# Tuning a minibinder against a polyketide cyclase

The target was a polyketide cyclase from Actinomycetes: MARRSWAAATTSPRSSDTCATTCLPHHEKRGAMPEITTRRTLNVAAQKAWALVSDPSRFAEWNTLHTRWESEPPTSLELGTRVTEVVTIKGVVDRIDFTTTAYDAPRYVQLEGNGSTGSSVQLDFAIDPEGTEACVATLHVVFTSSILFGPLGSIIRKAFRKHLDESLERLNDLLA

The starting design was a helical minibinder of 77 residues: DKIKDKQFKAGIFFALELLEDDLNPKNQKKLAKFMEELAKEIEKIFKKYSTFEERKKYTKEYVNKELDKFLEELKNN

The predicted pose of the binder on its target:
């Protein structure tokens, strides 16, 4: 089995922390091409979806990028929790050392990590209720790498979006 | 810098392998040929320039031009 690094990396310029009314970091992302956001309506109560996406021990059931955890994962994430994930895309494997950098259960969690090649990754999982029997799941990825340029960047973003979309499909099917 | 060179080259070919998933078998063969020619050109660039920044600069220029051309050619099939 060939081992190659695909570690995602993005440029993440710092923003002013005084931007309270518009929590959209558009001005912070002006130079960052490799952002991927995908959303899907899930026909299940938000709490049920949150219980699944916030439990690292269940990532293998729905996350198509996930191969394994390097050690026994926790069943929940909390601010400061560290996990090391082995991820694979098209047979290329990397290890990402993640730290939970934001945690607002049952709505939102953010992980930031570094791959084995010095790339950086930010993952955001969000669940937004839509009444009592549905919700919207959002997956957002930001990463930085020296290979994110021109058409290569576009290829990488498309492949990530495909995997994230497929993961949300599996999540929906699992919860149905 | 030897580590940066290897990571940069490996990353480019990793990204091209991601493209393969979207191609039919005929175009996968074209991609394999493109990758072979790219590998040869990257070796020429790495022999010509001695710093990572120069190698990165000129490799990016070559990849941007040739990959755009390659992708356009695939649309004509």
């Amino acid at each position: 089995m060939a081992r190659r690094s695909w570690a995602a990396a993005t440029t993440s310029p710092r923003s002013s922390d005084t931007c309270a009314t518009t929590c959209l970091p558009h001005h912070e992302k002006r130079g960052a091409m490799p952002e991927i956001t995908t959303r899907r309506t899930l026909n299940v109560a938000a709490q049920k979806a949150w219980a699944l996406v916030s439990d690292p021990s269940r990532f293998a059931e729905w996350n198509t990028l996930h191969t394994r955890w390097e050690s026994e994962p926790p069943t929940s994430l909390e601010l400061g929790t560290r996990v090391t994930e082995v991820v694979t895309i098209k047979g290329v494997v990397d290890r990402i050392d993640f730290t939970t950098t934001a945690y607002d259960a049952p709505r939102y969690v953010q992980l930031e990590g570094n791959g084995s090649t010095g790339s950086s990754v930010q993952l955001d999982f969000a669940i937004d209720p839509e009444g009592t029997e549905a919700c919207v799941a959002t997956l957002h990825v930001v990463f930085t790498s020296s290979i994110l340029f021109g058409p290569l960047g576009s290829i990488i973003r498309k492949a990530f979006r495909k995997h994230l979309d497929e993961s949300l499909e599996r999540l929906n099917d699992l919860l149905a | 810098d030897k580590i940066k060179d290897k990571q940069f080259k490996a990353g480019i070919f990793f990204a091209l392998e991601l493209l393969e998933d979207d191609l039919n078998p005929k175009n996968q063969k074209k991609l394999a040929k493109f990758m072979e020619e790219l590998a040869k050109e990257i070796e020429k660039i790495f022999k010509k320039y001695s710093t990572f920044e120069e190698r990165k600069k000129y490799t990016k220029e070559y990849v941007n031009k040739e990959l755009d051309k390659f992708l356009e050619e695939l649309k004509n099939n």

The target site centred on a hydrophobic stretch, running from Ile147 and Phe149 in a loop to Pro151, Leu152, Ile155 and Ile156 in a helix. The strand residues Ile89 and Val92 extended this surface, while Lys90, Lys158 and Lys162 supplied positive charge. The binder met it with helices 1 and 3.

All structures and binding effects here were predicted by computation, not measured. Each candidate carried mutations in the binder and was compared with the template, the best design up to that point.

## 1. Ile12 to Thr and Asp68 to Ile

Ile12, in helix 1, rested against target Leu152, and Asp68, in helix 3, against target Pro151. With Thr and Ile in their places, the candidate was predicted to bind worse.

Ile68 still met Pro151, but Thr12 only grazed target Ile147 and Leu152. Lost hydrophobic packing at position 12 is a plausible cause, though neither mutation was tested alone.

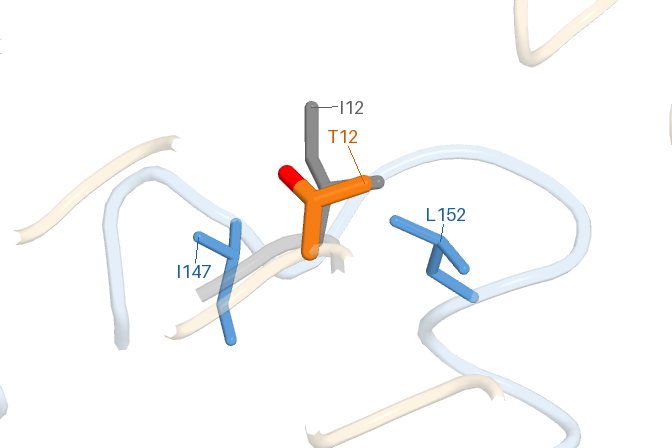
Ile12 to Thr, with the old side chain in gray, the new one in orange, and target Ile147 and Leu152 in blue. Dashes in these pictures mark polar contacts in a single prediction; the text follows the consensus of the predictions, so the two can differ.

## 2. Phe8 to Tyr

Phe8, in helix 1, lay against target Ser146, Ile147 and Phe149. Mutating it to Tyr appeared beneficial to predicted binding, and this candidate became the template.

Tyr8 kept Ser146 and Ile147 but left Phe149, while target Leu152 gained binder Ala15 and lost Val63. A ring with a hydroxyl may suit this partly polar loop.

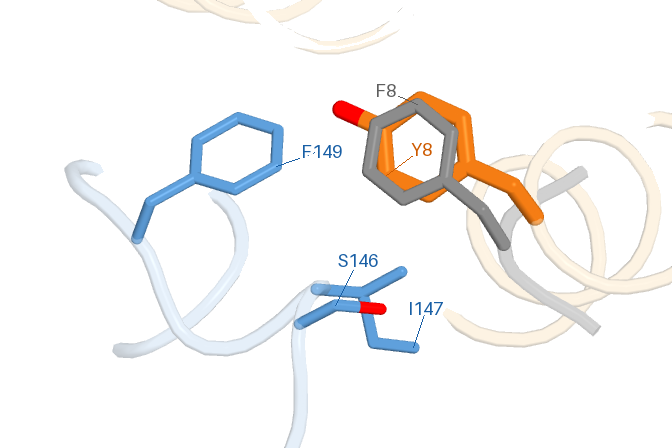
Phe8 to Tyr beside target Ser146, Ile147 and Phe149.

## 3. Leu19 to Lys

Leu19, in helix 1, packed against target Ile155. Lys here appeared to impair modelled binding severely.

The binder could no longer be placed reliably on the target. A charge probably fits poorly where leucine had covered a nonpolar side chain.

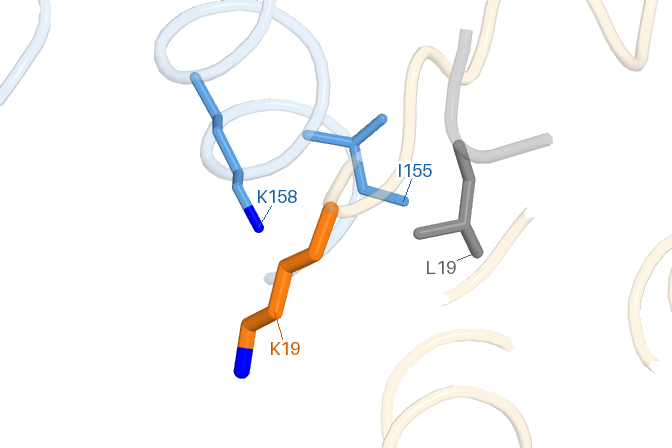
Leu19 to Lys, laid onto the template's pose, with target Ile155 and Lys158.

## 4. Phe14 to Ile and Asp22 to Gln

In helix 1, Phe14 touched target Ile89 and Val92, and Asp22 formed a salt bridge with target Lys158. They became Ile and Gln. What followed for computed binding was little net change, so the template stayed.

The binder shifted, with Ile14 against target Lys90 and Val92, and Gln22 against Lys158. Binder Leu18 lost target Ile156, and binder Glu20 its bridge to Lys90. Both mutations may be tolerated, or their effects may have cancelled.

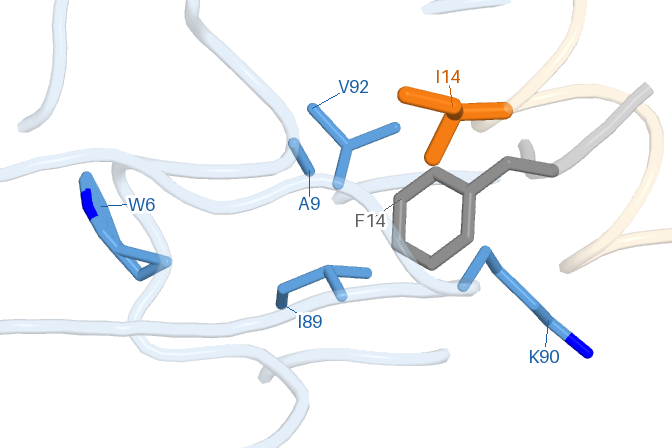
Phe14 to Ile near target Ile89, Lys90 and Val92.

## 5. Tyr8 to Arg

Tyr8 sat on target Ser146 and Ile147. For the Arg variant, the predicted interface was far worse.

The binder took a different pose, in which Arg8 had no consistent partner. A flexible, charged chain seems a poor substitute for a flat ring on this loop.

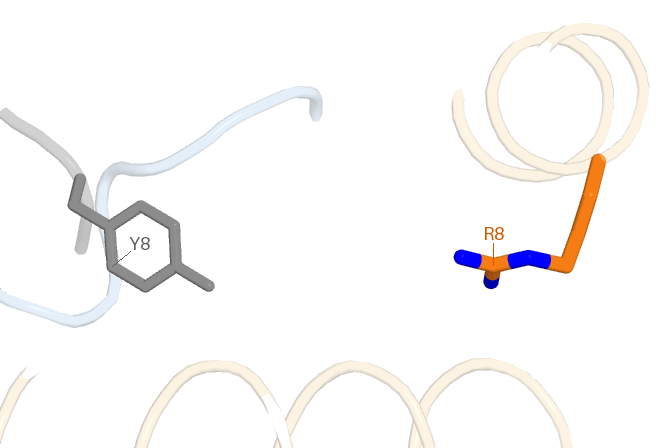
Tyr8 to Arg, with the old binder laid onto the new pose and no target residue close enough to draw.

## 6. Ile12 to Lys

Ile12 leaned on target Leu152. Replacing it with Lys appeared highly detrimental to predicted binding.

No dependable pose emerged. The likely difficulty is the cost of burying a charge against the hydrophobic middle of the site.

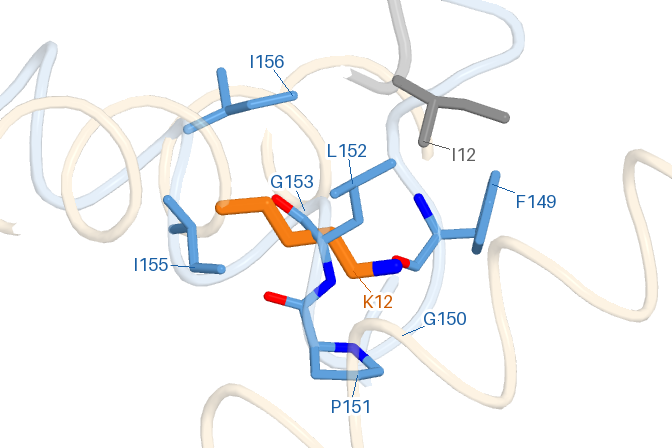
Ile12 to Lys, laid onto the template's pose, near target Phe149, Leu152, Ile155 and Ile156.

## 7. Gly11 to Ala

Gly11, in helix 1, only brushed target Ile147. Adding alanine's methyl group appeared to impair binding in the model.

Ala11 touched Ile147 just as lightly. Binder Asp22 gained a salt bridge to target Lys162, and binder Val63 regained target Leu152, so the contacts do not explain the decline.

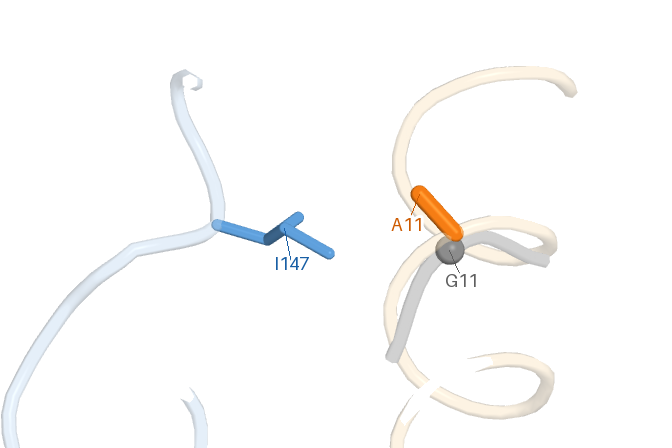
Gly11 to Ala next to target Ile147.

## 8. Leu18 to Gly and Leu71 to Ile

Leu18, in helix 1, nestled among target Ile89, Lys90, Ile156 and Ala159, while Leu71, in helix 3, skimmed target Pro151. They became Gly and Ile, and a large loss of predicted binding followed.

The binder's placement became uncertain. Gly18 is the likelier culprit, since it removes a side chain spanning the target's strand and helix, but the mutations were not separated.

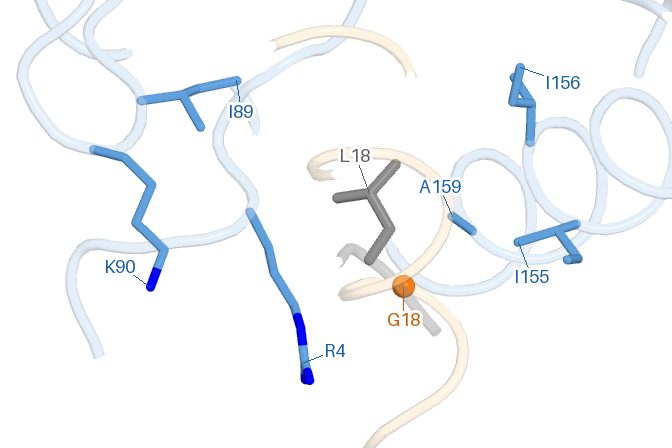
Leu18 to Gly among target Ile89, Lys90, Ile156 and Ala159.

## 9. Lys60 to Glu

Lys60, in helix 3, lay against target Phe149. The Glu variant was computed to bind worse.

The pose shifted, leaving Glu60 in faint contact with target Ser146 and Phe149. Binder Tyr8 lost Ser146, and Glu20 its bridge to target Lys90. Lysine's long, positively tipped chain probably suits an aromatic ring better than a shorter acid does.

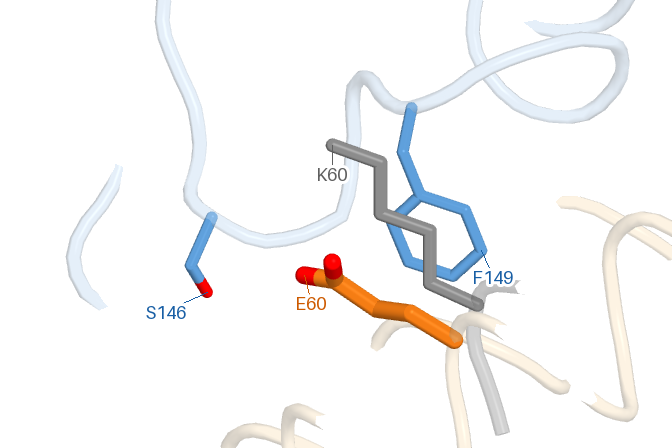
Lys60 to Glu with target Ser146 and Phe149.

## 10. Leu16 to Gln

Leu16, in helix 1, pressed on target Leu152. Gln in its place appeared strongly detrimental to modelled binding.

No trustworthy arrangement of the complex was found. Because Gln is similar in size to Leu, its polarity is the probable cause.

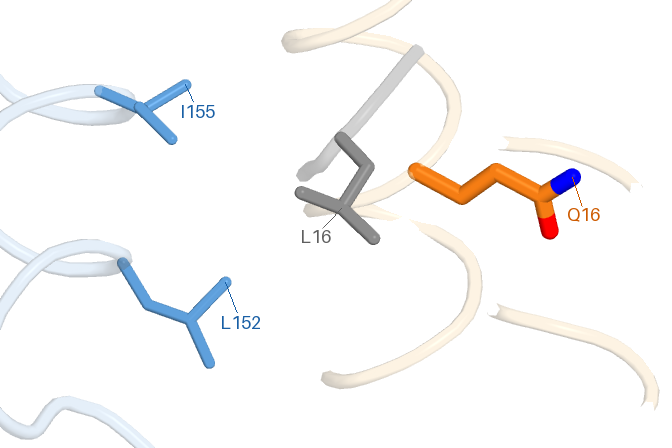
Leu16 to Gln beside target Leu152 and Ile155.

## 11. Asp22 to Tyr

Asp22 paired with the charge of target Lys158. Mutation to Tyr appeared to impair predicted binding greatly.

Tyr22 lay against target Lys158 and Lys162, and binder Asn64 reached target Pro151, but binder Leu18 lost target Lys90 and Ile156. Since the candidate containing neutral Gln22 had held level, the ring's bulk may matter more than the missing charge.

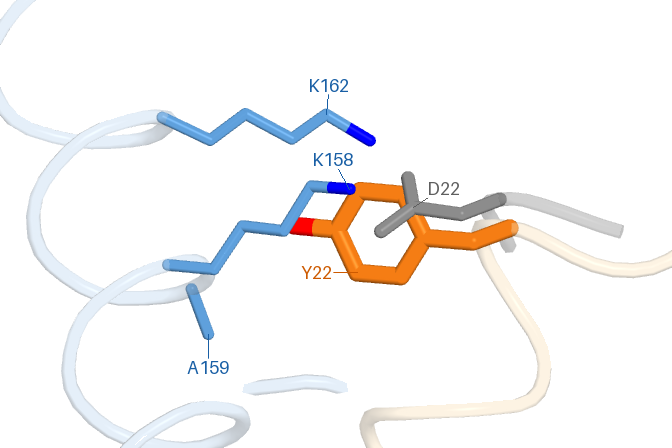
Asp22 to Tyr with target Lys158, Ala159 and Lys162.

## 12. Phe14 to Met

Phe14, which covered target Ile89 and Val92, was changed to Met. The predicted result was enhanced binding, and Met14 joined Tyr8 in the template.

Met14 kept the same partners. Binder Asp22 gained a salt bridge to target Lys162, while binder Glu20 lost its bridge to target Lys90. A flexible hydrophobic chain may fit these strand residues more comfortably than a rigid ring.

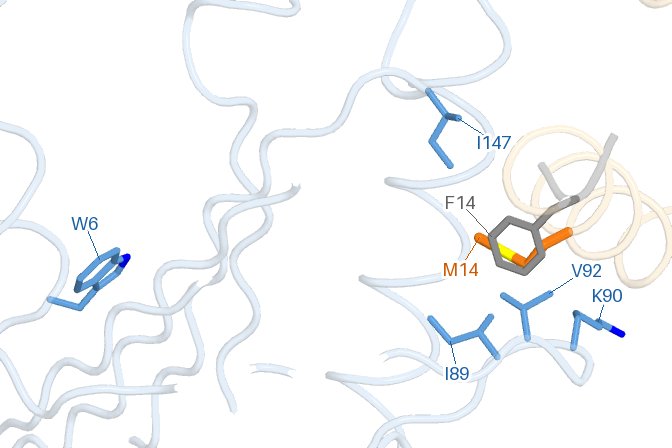
Phe14 to Met near target Ile89, Lys90 and Val92.

## 13. Ile12 to Tyr

Ile12 still contacted target Leu152. For the Tyr variant, binding was expected to be far worse.

The pose could not be predicted with confidence. Taken with the Thr and Lys candidates, this suggests that the position needs a nonpolar side chain of moderate size.

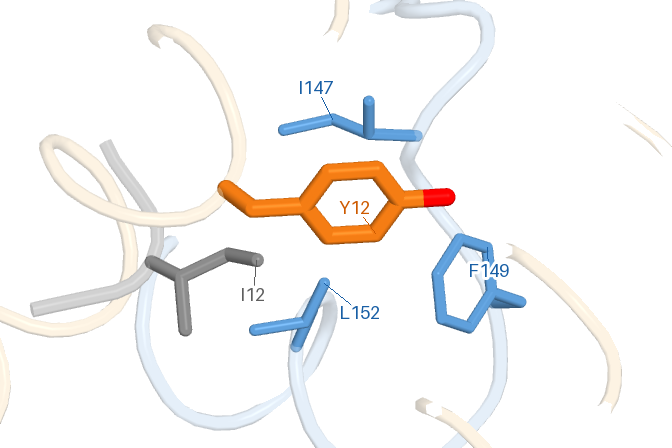
Ile12 to Tyr with target Ile147, Phe149 and Leu152.

## 14. Lys60 to Trp

Lys60 rested on target Phe149. Exchanging it for Trp appeared very detrimental to computed binding.

Trp60 hydrogen-bonded to the backbone of target Ile147 and packed against that residue, Leu148, Leu152 and Gly153. However, the binder shifted. Despite gains elsewhere, its Tyr8, Met14 and Glu17 lost target Ser146, Ile89 and Lys90, respectively. The large ring may have made its contacts at the expense of helix 1.

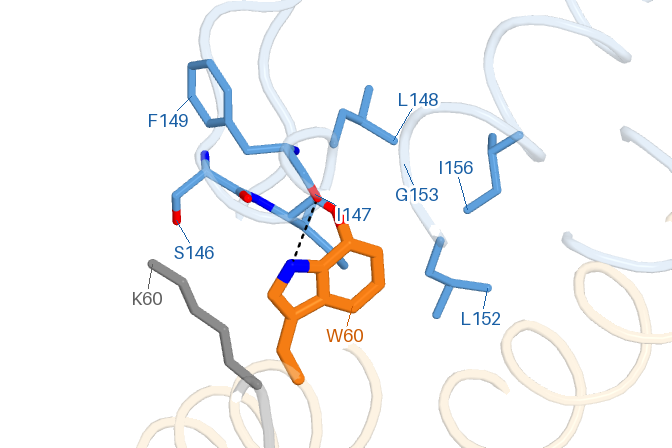
Lys60 to Trp among target Ile147, Leu148, Phe149, Leu152 and Gly153.

## 15. Asp22 to Trp

Asp22 now formed salt bridges with target Lys158 and Lys162. Trp here appeared to weaken predicted binding sharply.

Trp22 lay against those lysines and target Ala159, and binder Asp21 took over the bridge to Lys162. As with Tyr, a bulky ring seems ill suited to this charged spot.

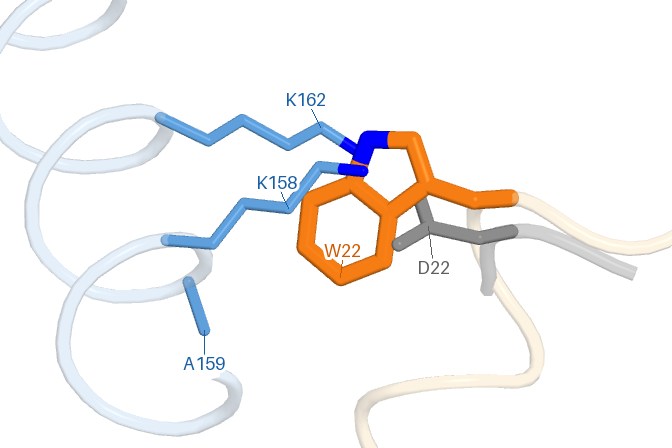
Asp22 to Trp beside target Lys158, Ala159 and Lys162.

## 16. Ala15 to Gly and Glu36 to Lys

Ala15, in helix 1, touched target Leu152 and Ile156, while Glu36, in helix 2, had no lasting target contact. They became Gly and Lys. Predicted binding improved, and both mutations entered the template.

Gly15 only grazed target Leu152, Ile155 and Ile156, Lys36 found no regular partner, and binder Leu67 gained Ile155. Removing a methyl may let the helices settle closer, but an indirect effect of Lys36 cannot be excluded.

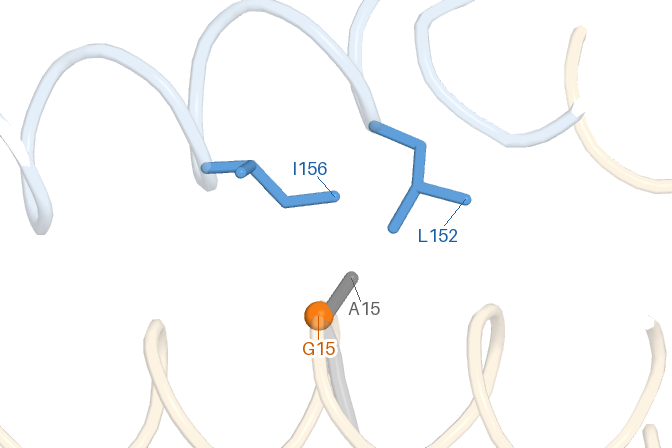
Ala15 to Gly with target Leu152 and Ile156.

## 17. Tyr8 to Leu

Tyr8 packed against target Ser146 and Ile147. The Leu variant was predicted to bind worse and was not kept.

Leu8 scarcely reached either residue, and binder Leu67 lost target Ile155. Hydrophobicity alone seems insufficient here without the reach of an aromatic ring.

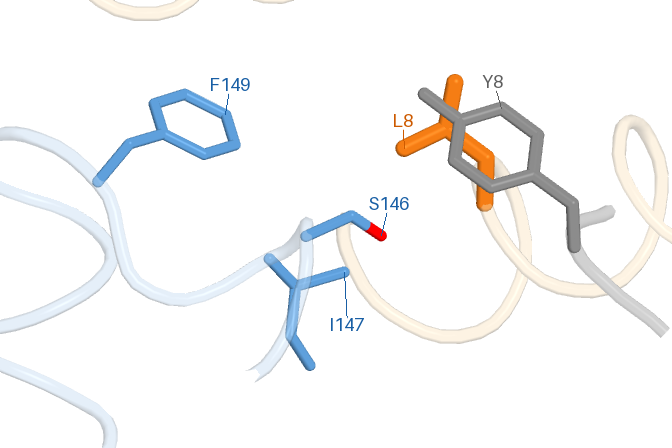
Tyr8 to Leu near target Ser146, Ile147 and Phe149.

## The final design

Candidate 16 was the best overall, carrying Phe8 to Tyr, Phe14 to Met, Ala15 to Gly and Glu36 to Lys. Its interface was modelled with confidence, and its predicted binding was far better than the starting design's.

Its sequence was: DKIKDKQYKAGIFMGLELLEDDLNPKNQKKLAKFMKELAKEIEKIFKKYSTFEERKKYTKEYVNKELDKFLEELKNN

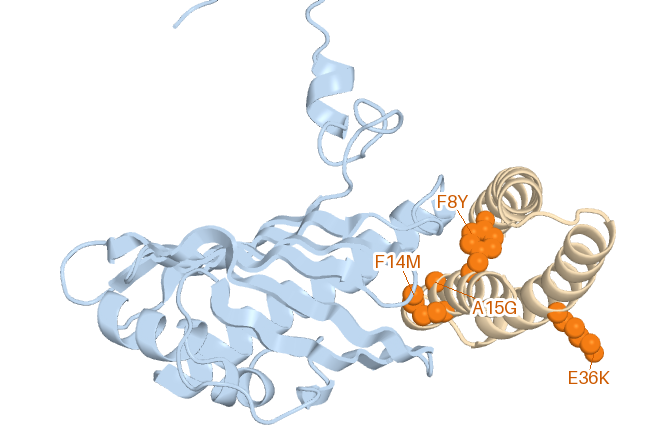
The final complex, with the target in pale blue, the binder in pale orange, and side chains that differ from the start as orange spheres.

## What this target wants from a binder

The predictions favor a hydrophobic face on binder helix 1: Ile12 and Leu16 against target Leu152, Leu19 against target Ile155, and Leu18 between target Ile89 and Ile156. They prefer an aromatic ring at binder position 8, with Tyr the best tried, and flexible Met at 14. Gly was preferred at 11, and also at 15, though there only in company with Lys36.

Around that face, the favored design pairs binder Asp21 with target Lys90, and binder Asp22 with target Lys158 and Lys162. From helix 3, it lays Lys60 on target Phe149 and Leu67 across target Pro151, Leu152 and Ile155.

The predictions argue against polar or charged residues at binder positions 12, 16 and 19, large rings at 12, 22 and 60, an acid at 60, and probably the removal of the side chain at 18. They favor preserving the fit of helix 1 over adding contacts that disturb it.